# Side-chain swaps in a nanobody against a carboxymuconolactone decarboxylase protein

The target is a bacterial carboxymuconolactone decarboxylase protein.

Target sequence: MNAERYERGARMLAAVDGVAGLEVVETLAKSFPDFARYVVEFPFGDIYTREGLGLRERELATVAALCALGNALSQLRVHVHAALHVGCKPGEVVEVVMQMAVYAGFPAALNGLSVVREVFAETGIQLPLD

Starting nanobody, numbered sequentially rather than by an antibody scheme: QLQLVETGGGLVKPGGSLRLSCVVSGFTVSERFIAWVRQAPGKELEWVSSIFAEFGFTFYEDSVKGRFTISTDNAKNTLYLQMSSLKPEDTAVYYCARGLLPRSYILYWGQGTQVTVSS

Computed backbone of the complex, before any changes:
Amino acid sequence: MNAERYERGARMLAAVDGVAGLEVVETLAKSFPDFARYVVEFPFGDIYTREGLGLRERELATVAALCALGNALSQLRVHVHAALHVGCKPGEVVEVVMQMAVYAGFPAALNGLSVVREVFAETGIQLPLD
Amino acid sequence: QLQLVETGGGLVKPGGSLRLSCVVSGFTVSERFIAWVRQAPGKELEWVSSIFAEFGFTFYEDSVKGRFTISTDNAKNTLYLQMSSLKPEDTAVYYCARGLLPRSYILYWGQGTQVTVSS
């Protein structure tokens, strides 16, 4: 294990997903320690630490990708929360998911909006926004 | 050079209080998980409490919640454990430790400081 790479990833994970993200990885590590290390080191340690894109933009792009996949709604939920955590405005998250109707179709976008509604209810954000 | 130096242990009566200190050199205390772990006579190392000061996260083992408080003084690069309502079961060598996760993956620990809770 490269402790420096792991610590860089764990600090980034804390910044993006908070206590909840750290606890998920700790639980995952009990059953699948190598995969938990991969989750920390590569996405958070290697990719998210690159200077070329800020955390807001990275999380909006992630929300778009997970929404468009259509089969990753539990991960979409995590990343809608993470987008808000890193400072994305609720309206920006909604706009990204609505835009996926253009590129991934209405079923993907409607499922994504359901996830947004659930996360917003949990975090005290009232809909409609305007 | 990495160093973790614990102080503040001693003999105390049940119900008493102690404050442990850990002076850290070689890394910034607020940028890592840093923890208190302990080893009672004849027992394995037991995690007690962790802090990630940069994000304000603190974690406590169930038996010490409400009695122990972990904190840092970032200007002095120092970790503290304020212990109150001490019980004989808290008797152990207490170690300051660097970890990767809140409760696990302890990488290094210092030489320890003895805490004895006895009449």

All structures and binding changes here come from a model's prediction of each variant's interface, not from measurement.

## Candidate 1: Y105->F

Y105->F, in CDR3, is predicted to bind worse. The tyrosine lies against target M1 and Y6, and the swap removes only its hydroxyl. The model cannot place the phenylalanine variant reliably, so the contacts do not explain the loss.

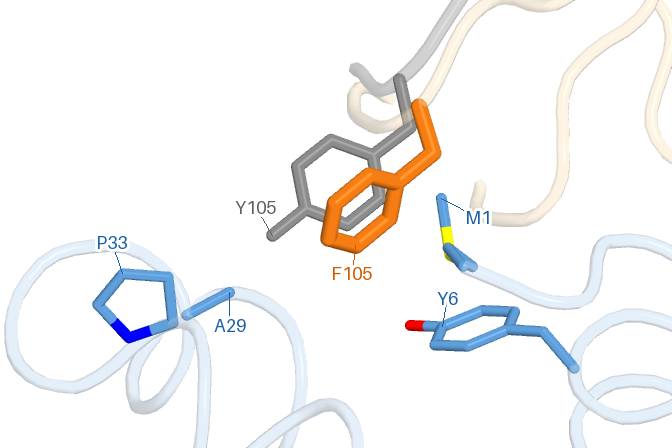
Y105->F near target M1, Y6, A29 and P33, with the old side chain gray, the new one orange and target residues blue. Only one of the repeated predictions is pictured each time, with dashes for its possible hydrogen bonds; the description keeps to bonds found in a majority of the models.

## Candidate 2: F57->Y

F57->Y, in CDR2, is predicted to improve binding greatly. The ring keeps its contacts with target G18, V19 and L22 and adds A14, while the new hydroxyl hydrogen-bonds to the target's A14 backbone and H85. Those bonds probably anchor an otherwise greasy contact. Binder E31 also gains a salt bridge to target R11. This becomes the parent sequence.

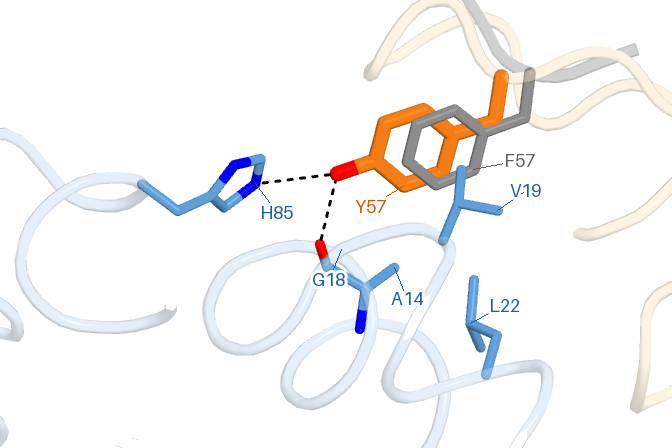
F57->Y among target A14, G18, V19, L22 and H85.

## Candidate 3: Y57->I

Y57->I is expected to hurt badly. Isoleucine still covers target G18, V19 and L22, but loses A14 and both hydrogen bonds, and binder E31 lets go of target R11. Hydrophobic bulk alone seems insufficient here.

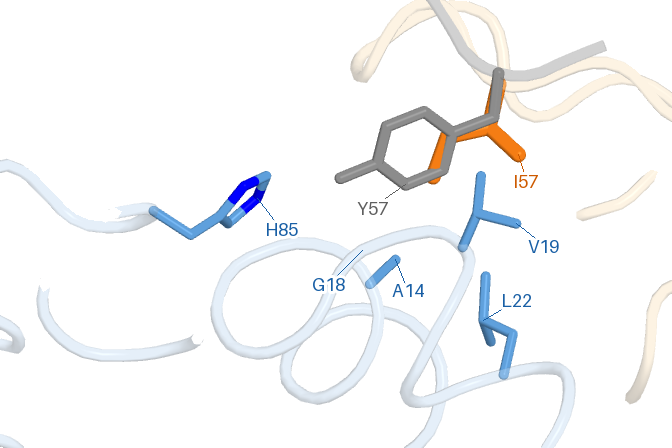
Y57->I with target A14, G18, V19, L22 and H85.

## Candidate 4: E31->S + Y57->F

The pair E31->S + Y57->F is predicted to bind far worse. In CDR1, serine only grazes target R11, where glutamate makes a salt bridge. F57 retains the nonpolar contacts but cannot hydrogen-bond to target A14 or H85. Candidate 2 suggests that the missing hydroxyl could explain much of the drop, though the serine's share is unknown.

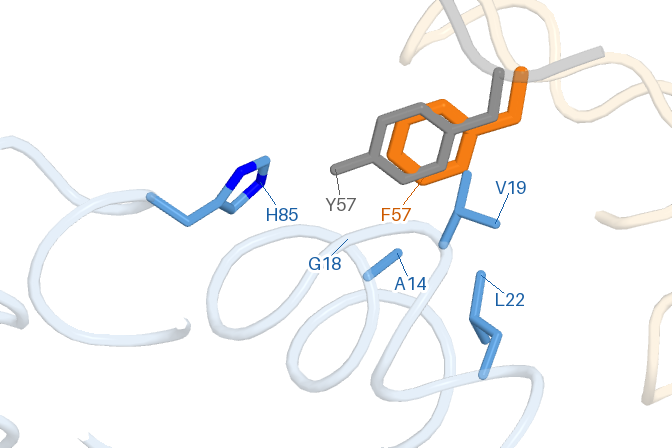
Y57->F beside target A14, G18, V19, L22 and H85.

## Candidate 5: F52->D + L100->Y + Y105->W

Together, F52->D + L100->Y + Y105->W are predicted to impair binding severely. In the parent sequence, F52 in CDR2 rests against target R11 and A14, while L100 and Y105 in CDR3 share target M1 and Y6. The variant's modelled arrangement is too uncertain to read. Replacing a ring with a charge could be costly, as could crowding CDR3, but no swap is isolated.

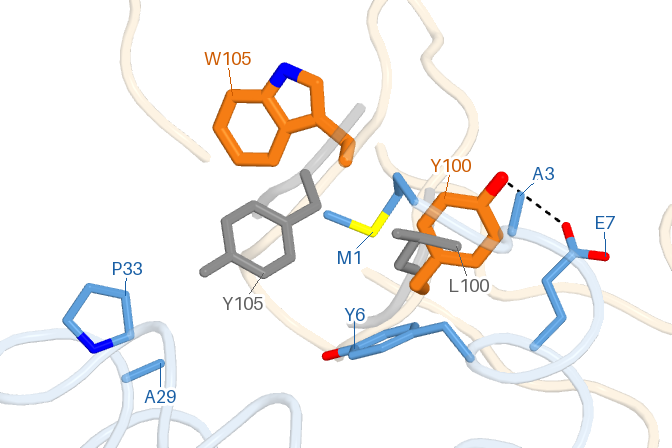
L100->Y + Y105->W near target M1, A3, Y6 and E7.

## Candidate 6: E31->Y + R32->H + Y57->L

With E31->Y + R32->H + Y57->L, the nanobody is predicted to bind much worse. CDR1 gives up both salt bridges: Y31 hardly reaches target R11, and H32 holds target E7 by a hydrogen bond instead. L57 loses the bonds to target A14 and H85 and the contact with L22. Any of these losses could contribute.

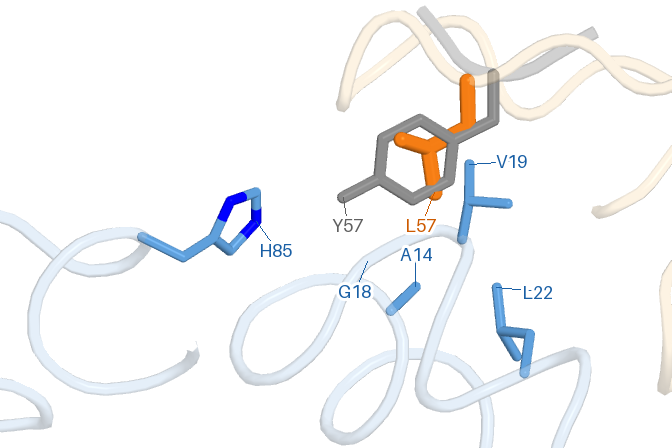
Y57->L among target A14, G18, V19, L22 and H85.

## Candidate 7: F55->Y

The CDR2 swap F55->Y is expected to hurt a great deal. Phenylalanine lies across target R11, A14 and A15, whereas tyrosine keeps only the alanines. Salt bridges from binder E31 to target R11 and from binder R103 to target E26 also disappear. Unlike at position 57, the added hydroxyl finds no partner on the target, and accommodating it may shift the binder.

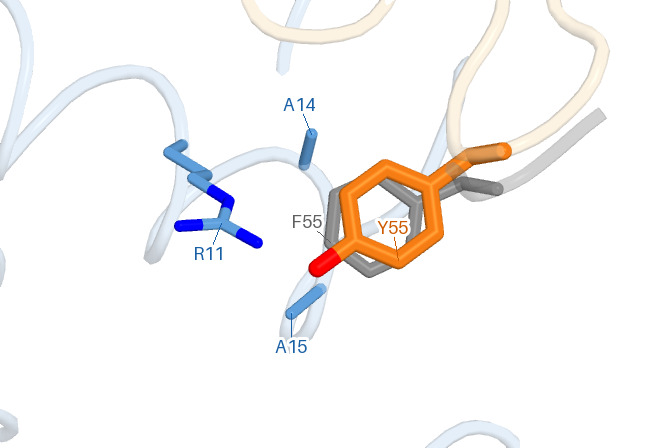
F55->Y against target R11, A14 and A15.

## Candidate 8: F33->L + R98->H

F33->L + R98->H is predicted to bind better. In CDR1, L33 gives up the ring's contact with target L22, and in CDR3, H98 replaces a salt bridge to target E7 with a hydrogen bond. Binder R32 loses its bridge to that glutamate too. In exchange, binder F52 reaches target A10, and binder L100 gains a backbone hydrogen bond with target Y6.

Smaller side chains may let the loops settle differently, but the contacts do not clearly explain the gain. Both swaps enter the parent sequence.

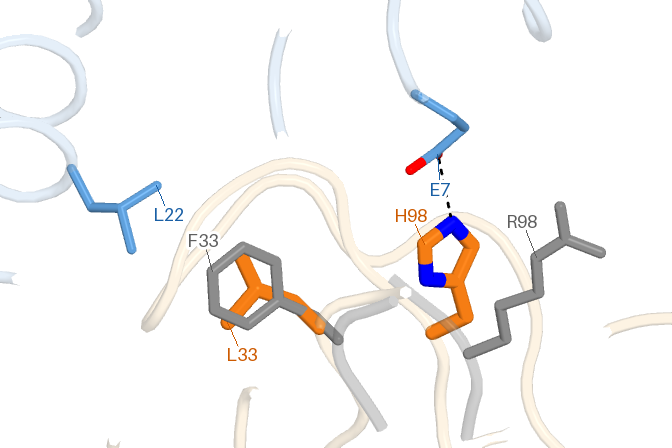
F33->L + R98->H with target E7 and L22.

## Candidate 9: R32->Y + F59->Y + H98->R

R32->Y + F59->Y + H98->R is predicted to impair binding. Locally the changes look harmless: Y32 stays against target E7, R98 restores its salt bridge there, and Y59 in CDR2 adds a hydrogen bond to the target's V19 backbone and a contact with E23. The cost may lie elsewhere, since binder E31 trades its salt bridge with target R11 for a backbone hydrogen bond and binder F52 leaves target A10.

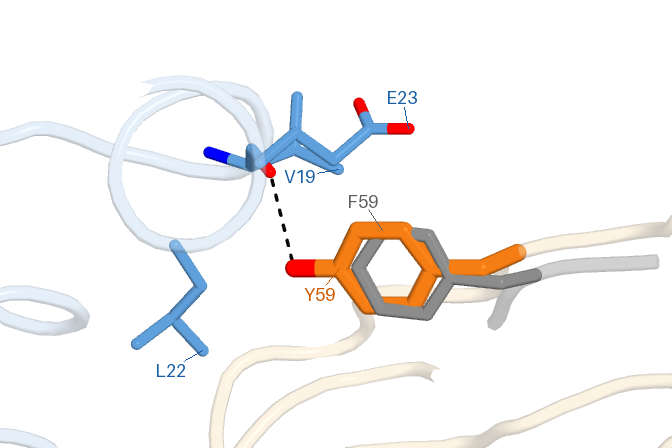
F59->Y near target V19, L22 and E23.

## Candidate 10: Y57->H + R103->K + S104->K

Combining Y57->H + R103->K + S104->K is expected to hurt severely. Besides replacing the hydrogen-bonded tyrosine, it alters CDR3's hold on an acidic patch, where R103 forms salt bridges with target E23 and E26 and S104 hydrogen-bonds to E26. Lysines might seem suited to those acids, but no dependable structure emerges, and the blame cannot be divided.

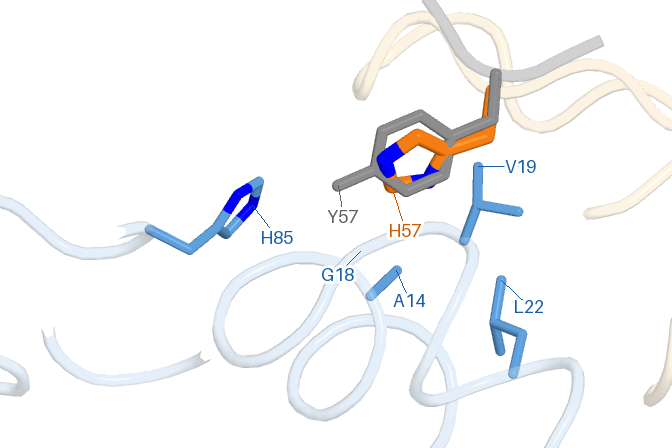
Y57->H with target A14, G18, V19, L22 and H85.

## Candidate 11: E54->Y + S104->H

E54->Y + S104->H is predicted to bind far worse. H104 preserves the serine's hydrogen bonds to target E26. In CDR2, however, Y54 makes no lasting contact where glutamate pairs with target R11, and binder E31 loses its bridge to that arginine as well. Depriving R11 of both acidic partners is the likelier cause, although neither swap is tested alone.

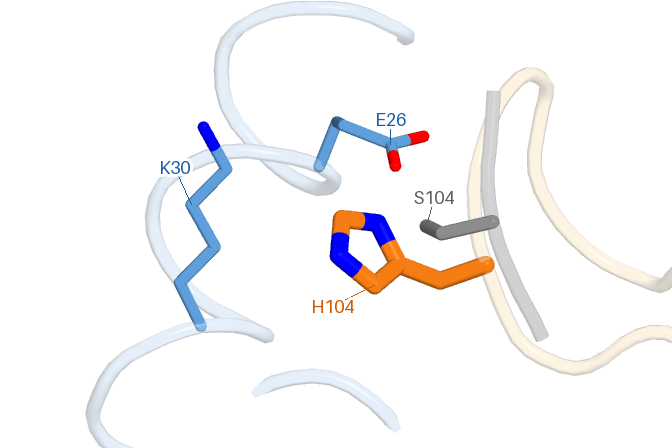
S104->H beside target E26 and K30.

## Candidate 12: E31->A + L101->H

The swaps E31->A + L101->H are predicted to impair binding sharply. A31 has only a backbone hydrogen bond with target R11 in place of the salt bridge. H101 meets target A29 instead of the leucine's partners, V25 and E26. A polar ring may suit that helix surface poorly, but its effect is mixed with that of the lost charge.

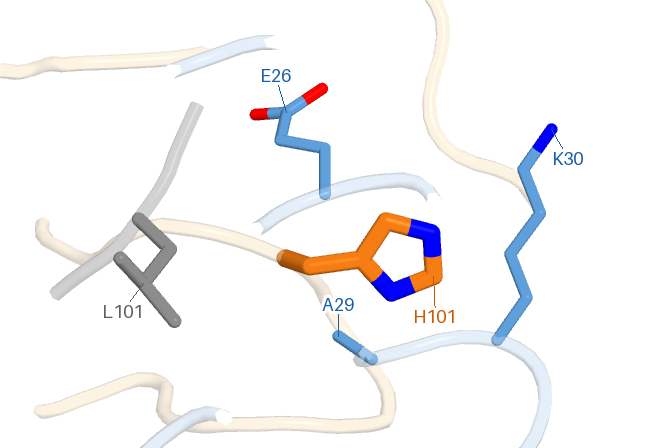
L101->H near target E26, A29 and K30, with the old binder superimposed on the new pose.

## Candidate 13: E54->D + H98->R + G99->T

E54->D + H98->R + G99->T is expected to help. The shorter D54 keeps the salt bridge to target R11, although binder E31 now holds that residue only through a backbone hydrogen bond. R98 regains its bridge to target E7, and binder L100 and L101 recover contacts with target E7 and Y6, respectively.

T99 only brushes target E7, but replacing a glycine that has no stable contact could stiffen CDR3. The contributions cannot be separated, and all three swaps pass into the parent sequence.

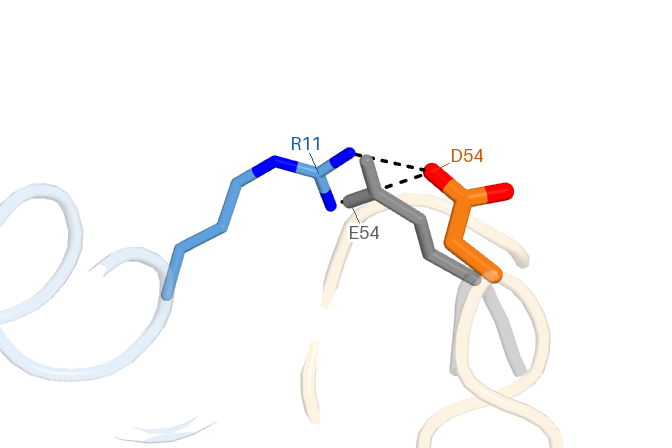
E54->D beside target R11.

## Candidate 14: L100->H

L100->H is predicted to bind worse. Histidine touches the same target residues as leucine, M1, Y6 and E7, but binder L107 loses target A3 and E7. Leucine's shape and nonpolar surface may better support the surrounding part of CDR3.

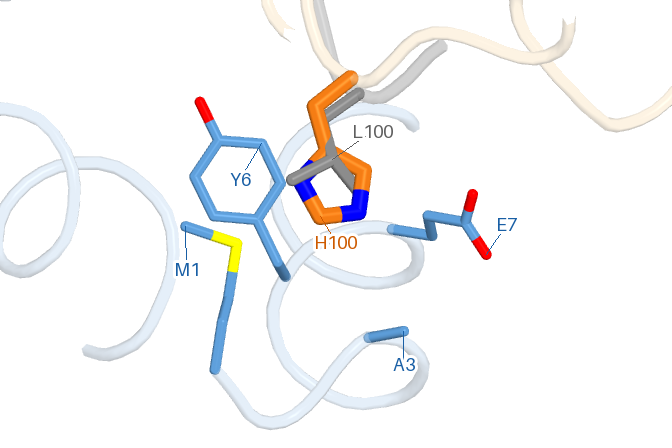
L100->H among target M1, A3, Y6 and E7.

## Candidate 15: F55->M

F55->M is expected to hurt binding. Methionine still spans target R11, A14 and A15, though binder Y57 slips off target L22. A flexible chain probably covers this stretch of helix less snugly than a flat, nonpolar ring.

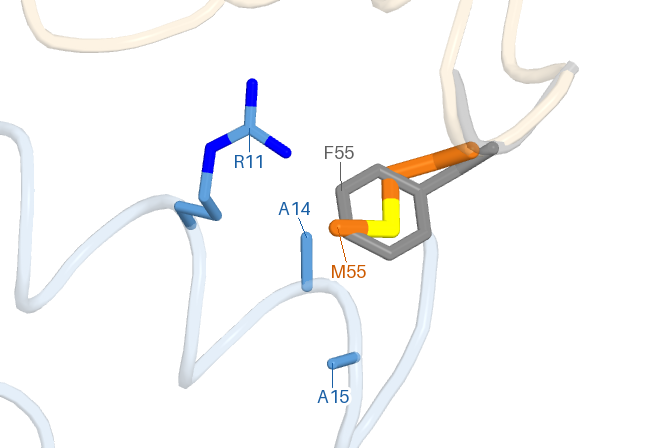
F55->M against target R11, A14 and A15.

## Candidate 16: D54->F + F59->A

With D54->F + F59->A, binding is predicted to be much worse. F54 loses the salt bridge to target R11, A59 no longer reaches target V19, and neither finds another partner. Binder F52 and F55 also come away from target R11, while binder R32 brings a positive charge near it. The disruption appears to spread across CDR2, and either swap could be responsible.

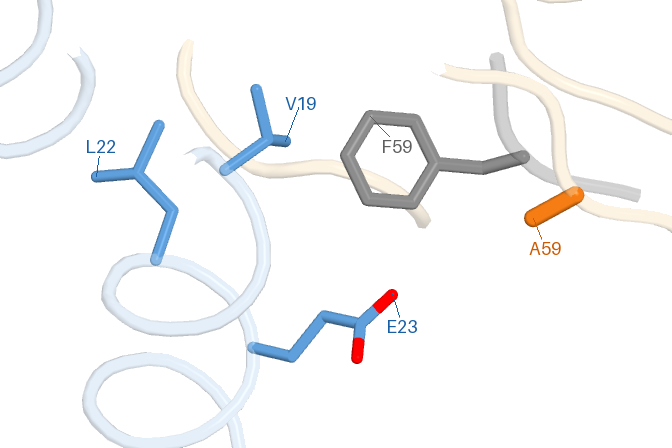
F59->A near target V19, L22 and E23.

## Candidate 17: R32->Y + F59->Y

R32->Y + F59->Y is predicted to leave binding about the same. Y32 sits against target E7, which the arginine only skims, and Y59 again adds a hydrogen bond to the target's V19 backbone and a contact with E23. Meanwhile binder Y57 and L101 lose target L22 and V25, respectively, perhaps cancelling the gains. The parent sequence stays as it is.

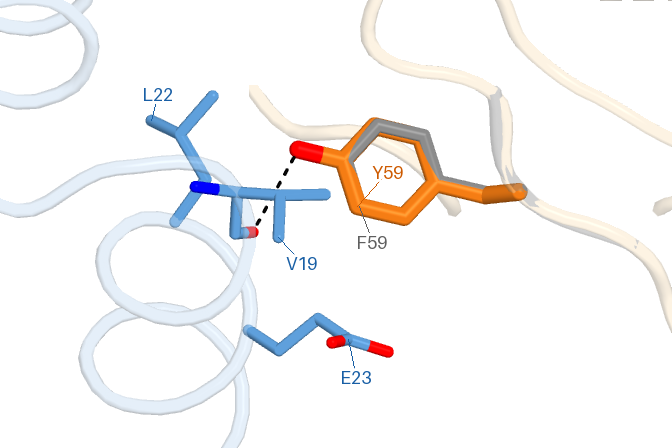
F59->Y with target V19, L22 and E23.

## The resulting design: F33->L + E54->D + F57->Y + G99->T

Candidate 13 is the best overall. It has a confidently modelled interface and is predicted to bind far better than the starting nanobody.

Final sequence: QLQLVETGGGLVKPGGSLRLSCVVSGFTVSERLIAWVRQAPGKELEWVSSIFADFGYTFYEDSVKGRFTISTDNAKNTLYLQMSSLKPEDTAVYYCARTLLPRSYILYWGQGTQVTVSS

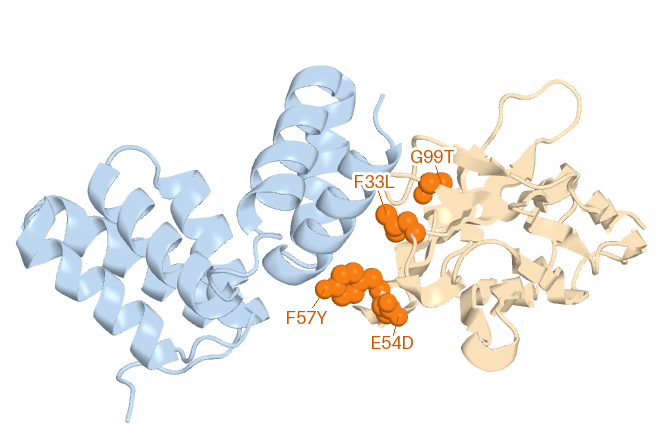
The final complex, with the target pale blue, the binder pale orange and side chains that differ from the start as orange spheres.

## What this target wants from a binder

The predictions most clearly favor tyrosine at binder position 57, with its ring against target A14, G18, V19 and L22 and its hydroxyl bonded to the A14 backbone and H85. Around target R11, they favor an acid at binder position 54, flanked by F52 and F55. Position 55 does best with phenylalanine, since methionine is expected to hurt and tyrosine to hurt greatly. An aromatic ring at binder position 59 covers target V19.

In CDR3, the favored design sets nonpolar L100 against target M1, Y6 and E7, and L101 against target Y6, V25 and E26. It meets the target's acids with complementary side chains: binder R98 pairs with E7, binder R103 with E23 and E26, and binder S104 hydrogen-bonds to E26. Apart from L100, these positions change only in combination, so their preferences are less certain, and histidine also serves at 98.

The predictions argue against removing the hydroxyl from binder Y57 or Y105, putting histidine in place of L100 or L101, or leaving target R11 without an acidic partner. An extra hydrogen bond does not guarantee better predicted binding, as the Y59 variants show, so each swap has to be judged along with what shifts around it.